# A helical minibinder against a chytrid SCP2 domain

The surface covered by the binder lay near the C-terminus of an SCP2 domain-containing protein from Chytridiomycetes. It comprised a short strand and a loop between helices bearing exposed methionines and a phenylalanine, with several lysines nearby.

Target sequence: MSVDVAGFQSSAVFSEIKAGIDAADQAKKDAIAKKAKAVFQFDVKNSSGTVQTWTLNLKNDVGVAPAAPASKPDIVISISDKDFVDLAAGKLNGQKAFMGGKLKIKGNMMLATKLDAILKDLKPKSKL

Starting binder, 64 residues: NSGLSRGERERRKIRSLKELYVVAPLIELQYKQRLADGEDPEEAARDKKENEEQVEREYKKALQ

Modelled complex:
Amino acid sequence: MSVDVAGFQSSAVFSEIKAGIDAADQAKKDAIAKKAKAVFQFDVKNSSGTVQTWTLNLKNDVGVAPAAPASKPDIVISISDKDFVDLAAGKLNGQKAFMGGKLKIKGNMMLATKLDAILKDLKPKSKL
Amino acid sequence: NSGLSRGERERRKIRSLKELYVVAPLIELQYKQRLADGEDPEEAARDKKENEEQVEREYKKALQ
Repeated sequence: MSVDVAGFQSSAVFSEIKAGIDAADQAKKDAIAKKAKAVFQFDVKNSSGTVQTWTLNLKNDVGVAPAAPASKPDIVISISDKDFVDLAAGKLNGQKAFMGGKLKIKGNMMLATKLDAILKDLKPKSKL
Repeated sequence: NSGLSRGERERRKIRSLKELYVVAPLIELQYKQRLADGEDPEEAARDKKENEEQVEREYKKALQ
């Protein structure tokens, strides 16, 4: 099922992550879940002011959905569409973004400090 | 763990202290941001306490 949402550049990032997860067997998914053991909610605001939520489940049902989680997430991250794309590309440091107000966080702060590494590990390596 | 050298245990401890030093002010900033956003003070304080307890657990784990 597609995770693309019209009007969001972040769709490409979540689609990449979903493709990597969909290609993974259960052993690979279990390894991914062991690393984070968390449900991430991303509330992404585009340039029109529209907010779209994605859920990244790295706990028990590894996957990506363009919707809020069914149960309380371990962390909720509020960020602009542009800043999320920059964060995922490694162009924006997560801690600096949080301290500068580009990133708002509810929940687990230990997970927040690991966000850059988690997103990097979930992205497929570049193909030319 | 009993298999770690003294140098390895000390490096692990130093790394954990650096993480605590970094995370602790972020926990406070999170709390202040939530209050400024008009959220329930008791909910924001509960999250702060939970984060502080997790940091303490990680510190104790690093000392083992």

The binder's first helix lay across target Q95, F98, M99 and M109, while its second met the G107–N108 loop and M110. Throughout, residues numbered 95 and above belong to the target, and lower numbers to the binder. All structures and all verdicts on binding came from computed predictions, not from measurement. Each round mutated the best design so far, called the parent.

## Round 1: V55A

V55, on the second helix, rested against target M110. With alanine there, the design scored below the parent. A55 still touched M110, but neighbouring Q54 lost both its contact with M110 and its hydrogen bond to N108. Valine's extra bulk may have helped seat this part of the helix.

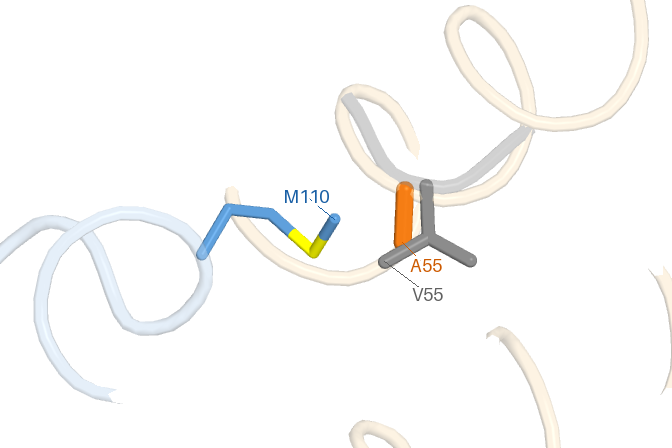
V55A beside target M110, with the old side chain in gray, the new one in orange and the target in blue. Each close-up shows one of several predicted models, with close polar atoms joined by dashes; the text counts only contacts that most of the models share.

## Round 2: I27L

I27, on the first helix, packed against target M109. Its leucine isomer scored far below the parent, and the complex could not be placed with confidence. As the two residues are similarly hydrophobic, the fit probably depended on shape: isoleucine branches closer to the backbone.

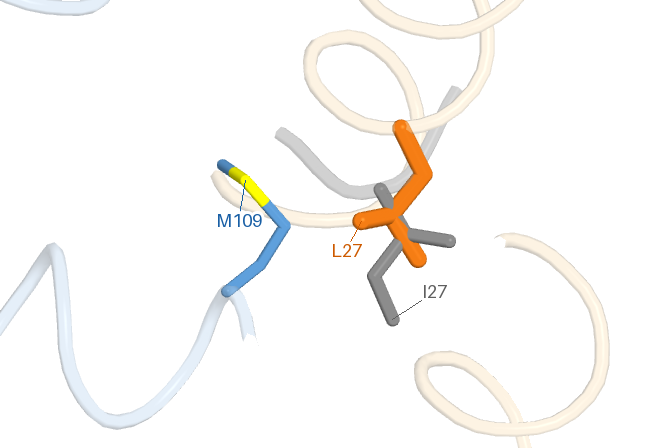
I27L with target M109.

## Round 3: N51M

From the second helix, N51 hydrogen-bonded to the backbone of target G107 and M109 and lay against N108 and M109. The methionine variant underperformed in silico. M51 settled against I105, K106 and G107, while Q30 lost its bond to G107 and L26 left Q95 and M99. New contacts from Q30 and Q33 apparently could not replace an amide that paired with the target backbone.

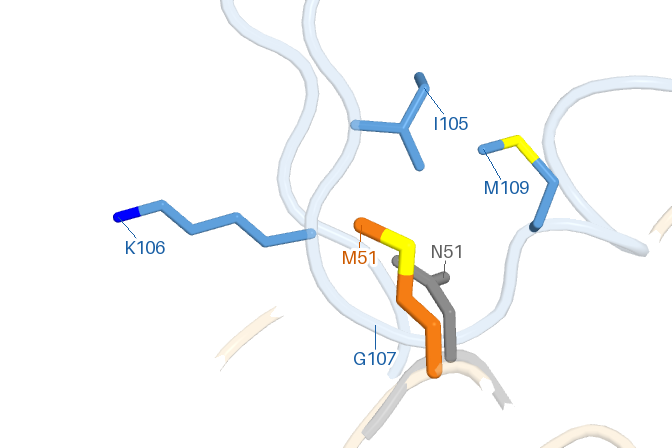
N51M with target I105, K106, G107 and M109, the old binder laid onto the new pose.

## Round 4: N51D

This mutation replaced the same backbone-binding amide with a carboxylate of nearly identical shape. The design fell far below the parent and yielded no reliable pose. Aspartate cannot donate a hydrogen bond as asparagine does, and burying its charge against the loop would probably have been costly.

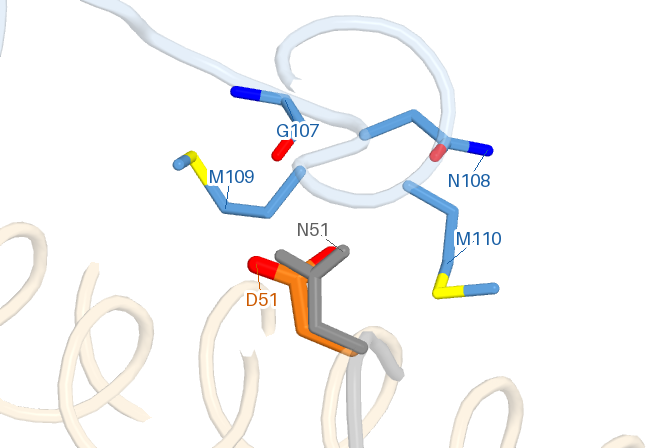
N51D with target G107 to M110, the variant laid onto the earlier design's pose.

## Round 5: V23M

V23, on the first helix, touched only target M110. Methionine outperformed it in silico, and V23M was carried forward. M23 reached M109 and T113 as well as M110, and Q30 gained contact with F98, although E39 lost its salt bridge to K106. The longer, flexible side chain probably covered nonpolar surface beyond valine's reach.

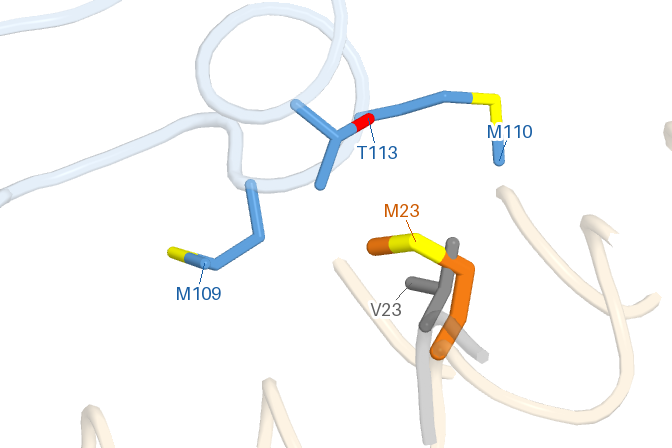
V23M with target M109, M110 and T113.

## Round 6: L26H

L26 sat on the first helix against target Q95, F98 and M99. The histidine variant scored below the parent. H26 kept F98 and M99 but not Q95; M23 left T113, L29 left F98, and Q30 exchanged its bond to G107 for one to the L103 backbone. A flat, polar ring seemed a poorer match for this largely nonpolar patch.

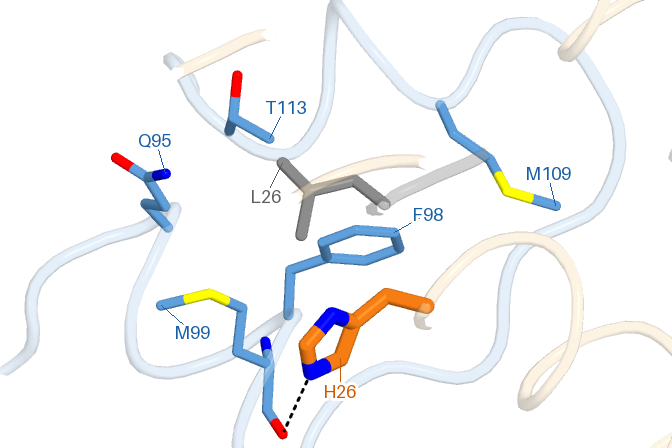
L26H with target Q95, F98, M99, M109 and T113.

## Round 7: L26M/Q33H

Both L26 and Q33, two turns further along the helix, touched target F98, with L26 also meeting Q95 and M99. The double mutant underperformed by a wide margin in silico. M26 no longer reached Q95, H33 made no lasting contact, and binder D47 lost a hydrogen bond to the G107 backbone. Either mutation, or both, could have been responsible.

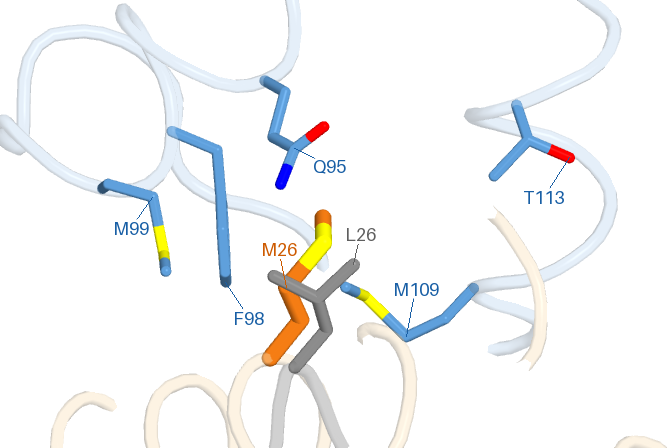
L26M with target Q95, F98, M99, M109 and T113.

## Round 8: N51T

Threonine took the place of the asparagine that bonded to target G107 and M109. The result scored below the parent. T51 only grazed the stretch from G107 to M110, and I27 lost contact with M109. Although polar, threonine was probably too short to make asparagine's backbone bonds.

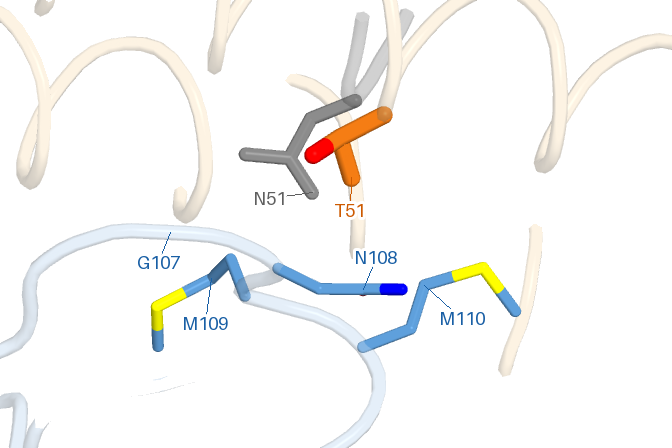
N51T with target G107 to M110.

## Round 9: L26F/D47S

L26 covered target Q95, F98 and M99, while D47, on the second helix, bonded to the backbone of G107. Mutating both left the design far below the parent, with no dependable pose. A bulkier residue on one helix and a shorter one on the other might each have disturbed the fit, but this round could not separate them.

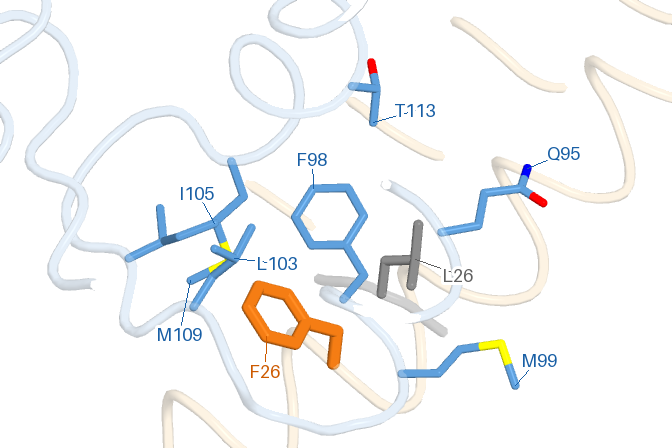
L26F with nearby target residues, including Q95, F98, M99 and M109.

## Round 10: Q30N/N51M

Q30, on the first helix, bonded to the backbone of target I105 and G107 and touched F98 and M109; N51 bonded to G107 and M109. This pair underperformed heavily in silico. N30 kept the I105 bond but not the one to G107, and M51 merely rested on I105 and M109. N51M had already been unfavorable in an earlier parent, and shortening Q30 may have loosened the hold on the loop further.

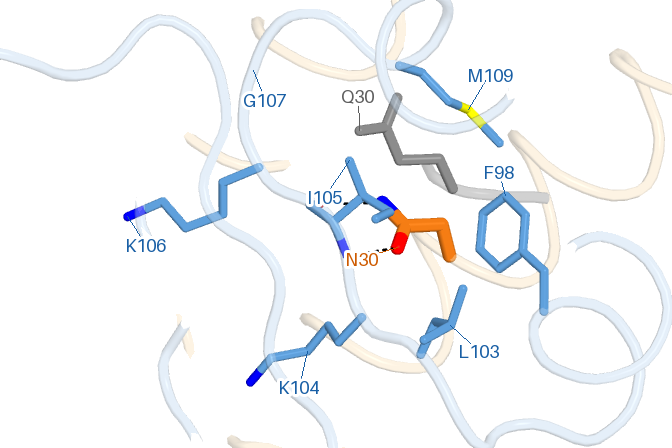
Q30N with target F98, M109 and the stretch from L103 to G107.

## Round 11: N51Q

Glutamine preserved the amide that had bonded to target G107 and M109 but added a methylene group. The variant scored far below the parent, and its placement was uncertain. Taken with the other substitutions here, this suggested that the loop required both an amide and asparagine's particular reach.

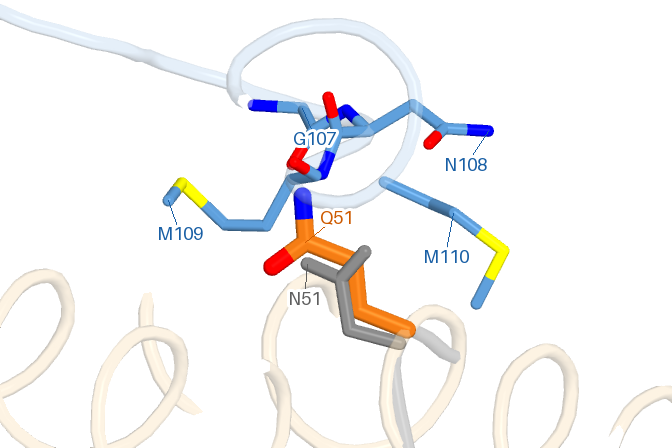
N51Q with target G107 to M110, the variant laid onto the earlier design's pose.

## Round 12: L29N

In the parent, L29 lay on the first helix against target F98. Asparagine put the design far below it. N29 just brushed M99, Q33 left F98, L26 left Q95, and Q30 bonded to L103 instead of G107. A small polar residue probably covered the aromatic ring poorly, and asparagine is also less favorable in a helix.

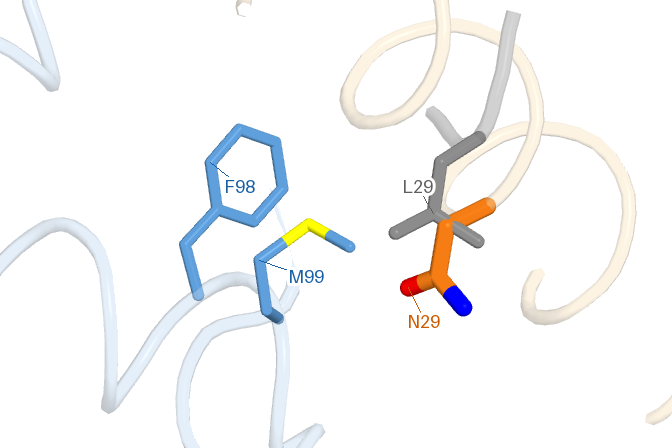
L29N with target F98 and M99.

## Round 13: Q30R/Q33R

Both glutamines touched target F98, and Q30 also met M109 and bonded to I105 and G107. With arginines in their places, the design scored far below the parent. The binder shifted: R30 bonded to the backbone of F98 and L103, R33 bonded to that of G100, and I27 and L29 lost their nonpolar contacts. Even a new salt bridge from E19 to K114 did not compensate. Losing Q30's original bonds was a plausible cause, though neither mutation was isolated.

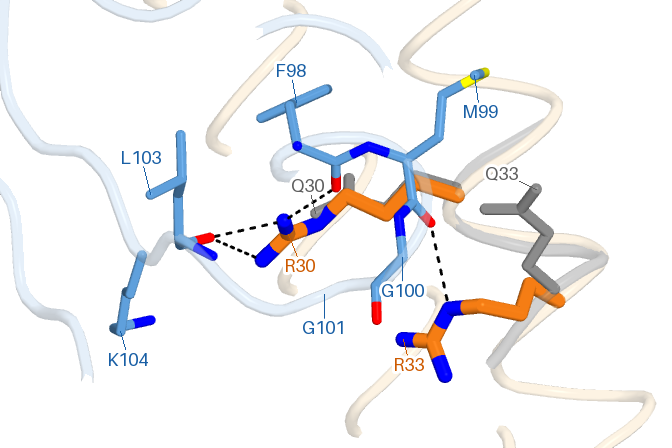
Q30R/Q33R with target F98 to G101, L103 and K104, the old binder laid onto the new pose.

## Round 14: L26R

Arginine replaced the leucine that covered target Q95, F98 and M99. In silico, the variant underperformed severely. R26 still touched F98 and M99 and bonded to the F98 backbone, but L29 and Q33 left F98 and Q30 lost its bond to G107. Accommodating a long, charged side chain apparently displaced the neighbouring contacts.

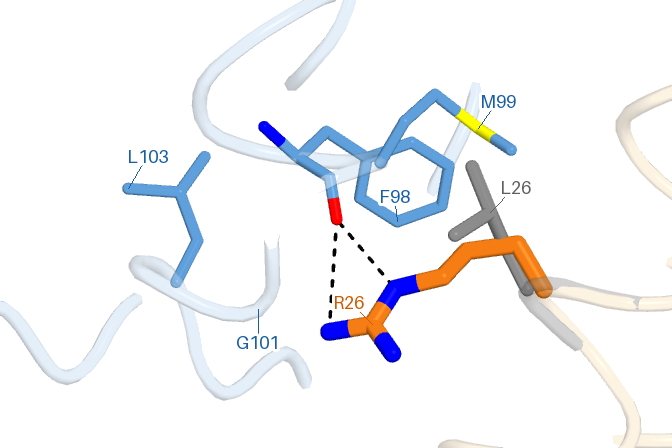
L26R with target F98, M99, G101 and L103, the old binder laid onto the new pose.

## Round 15: E39D

E39, in the loop between the binder's helices, leaned on target K106. The shorter aspartate scored above the parent, so E39D was kept alongside V23M. D39 made only glancing contact with K106, and binder R34 now lay close to that lysine's like charge. These contacts did not explain the gain.

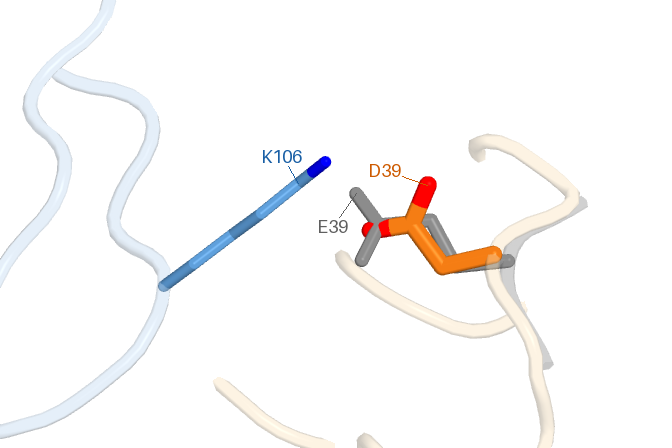
E39D with target K106.

## Round 16: Q33F/R34E

Q33 touched target F98, and adjacent R34 lay against K106 despite their shared positive charge. The double mutant underperformed the parent in silico. F33 packed against F98, E34 touched K106 without forming a salt bridge, and D39 gained one to K104. Adding aromatic contact and removing a like-charge pairing looked favorable, so the contacts left the decline unexplained.

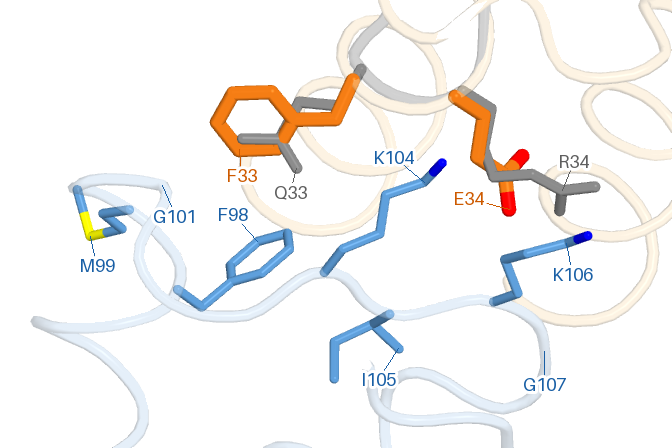
Q33F/R34E with nearby target residues, including F98, M99, K104 and K106.

## Round 17: S16R/Q33R

S16, earlier in the first helix, had no persistent contact with the target, while Q33 touched F98. This combination outperformed the parent in silico, and both mutations were carried forward. R33 hydrogen-bonded to the backbone of F98 and M99, whereas R16 came near the like charge of K114. Arginine suits exposed carbonyls at a helix end, which offered a possible explanation, but neither mutation was tested alone. Unlike in round 13, Q30 remained in place.

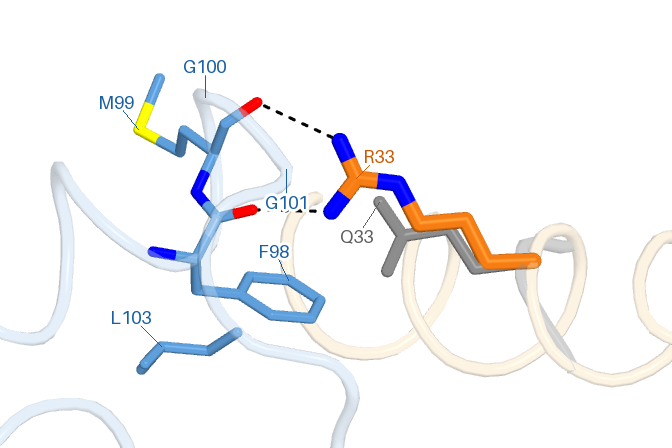
Q33R with target F98 to G101 and L103.

## Round 18: L26F

Phenylalanine, this time as a single mutation, replaced L26 against target Q95, F98 and M99. It scored below the parent. F26 retained all those contacts and added T113, while L29 gained M99, so lost contact could not account for the result. Leucine's size and shape may simply have fitted better than a rigid ring.

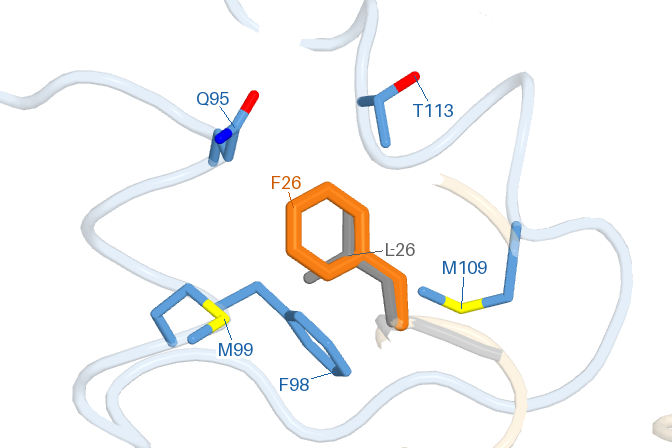
L26F with target Q95, F98, M99, M109 and T113.

## What the target wants from a binder

The best design came from round 17 and carried S16R/V23M/Q33R/E39D. It scored far above the starting design, with a confidently predicted interface.

Final binder: NSGLSRGERERRKIRRLKELYVMAPLIELQYKRRLADGDDPEEAARDKKENEEQVEREYKKALQ

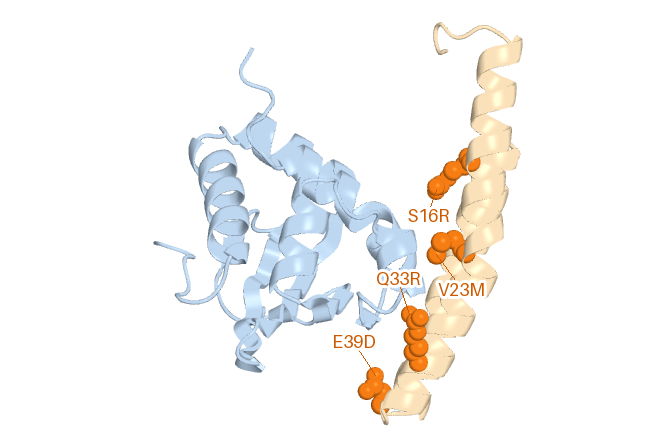
The final complex, with the target in pale blue, the binder in pale orange and the side chains that differ from the start as orange spheres.

The predictions favored well-fitted nonpolar side chains over the target's exposed methionines and F98: methionine at binder position 23, leucine at 26 and 29, isoleucine at 27 and valine at 55. Greater reach helped at 23, but even an isomer was disfavored at 27.

They also favored precise hydrogen bonding to the target backbone from I105 to M109. Asparagine at 51 outperformed every replacement tried. Q30 and D47 bonded to the same stretch and appeared worth keeping, although they were mutated only in pairs. Q54 and E58 completed the contact around N108 and M110 but went untested.

The periphery allowed more change. Aspartate was preferred at 39, and arginines at 16 and 33 were favored together, with R33 bonding to the backbone of F98 and M99. The predictions argued against polar, charged or aromatic residues at 26, a small polar residue at 29, trimming 55, and altering the length or chemistry of 51. Extra contacts and better-matched charges did not by themselves ensure stronger predicted binding.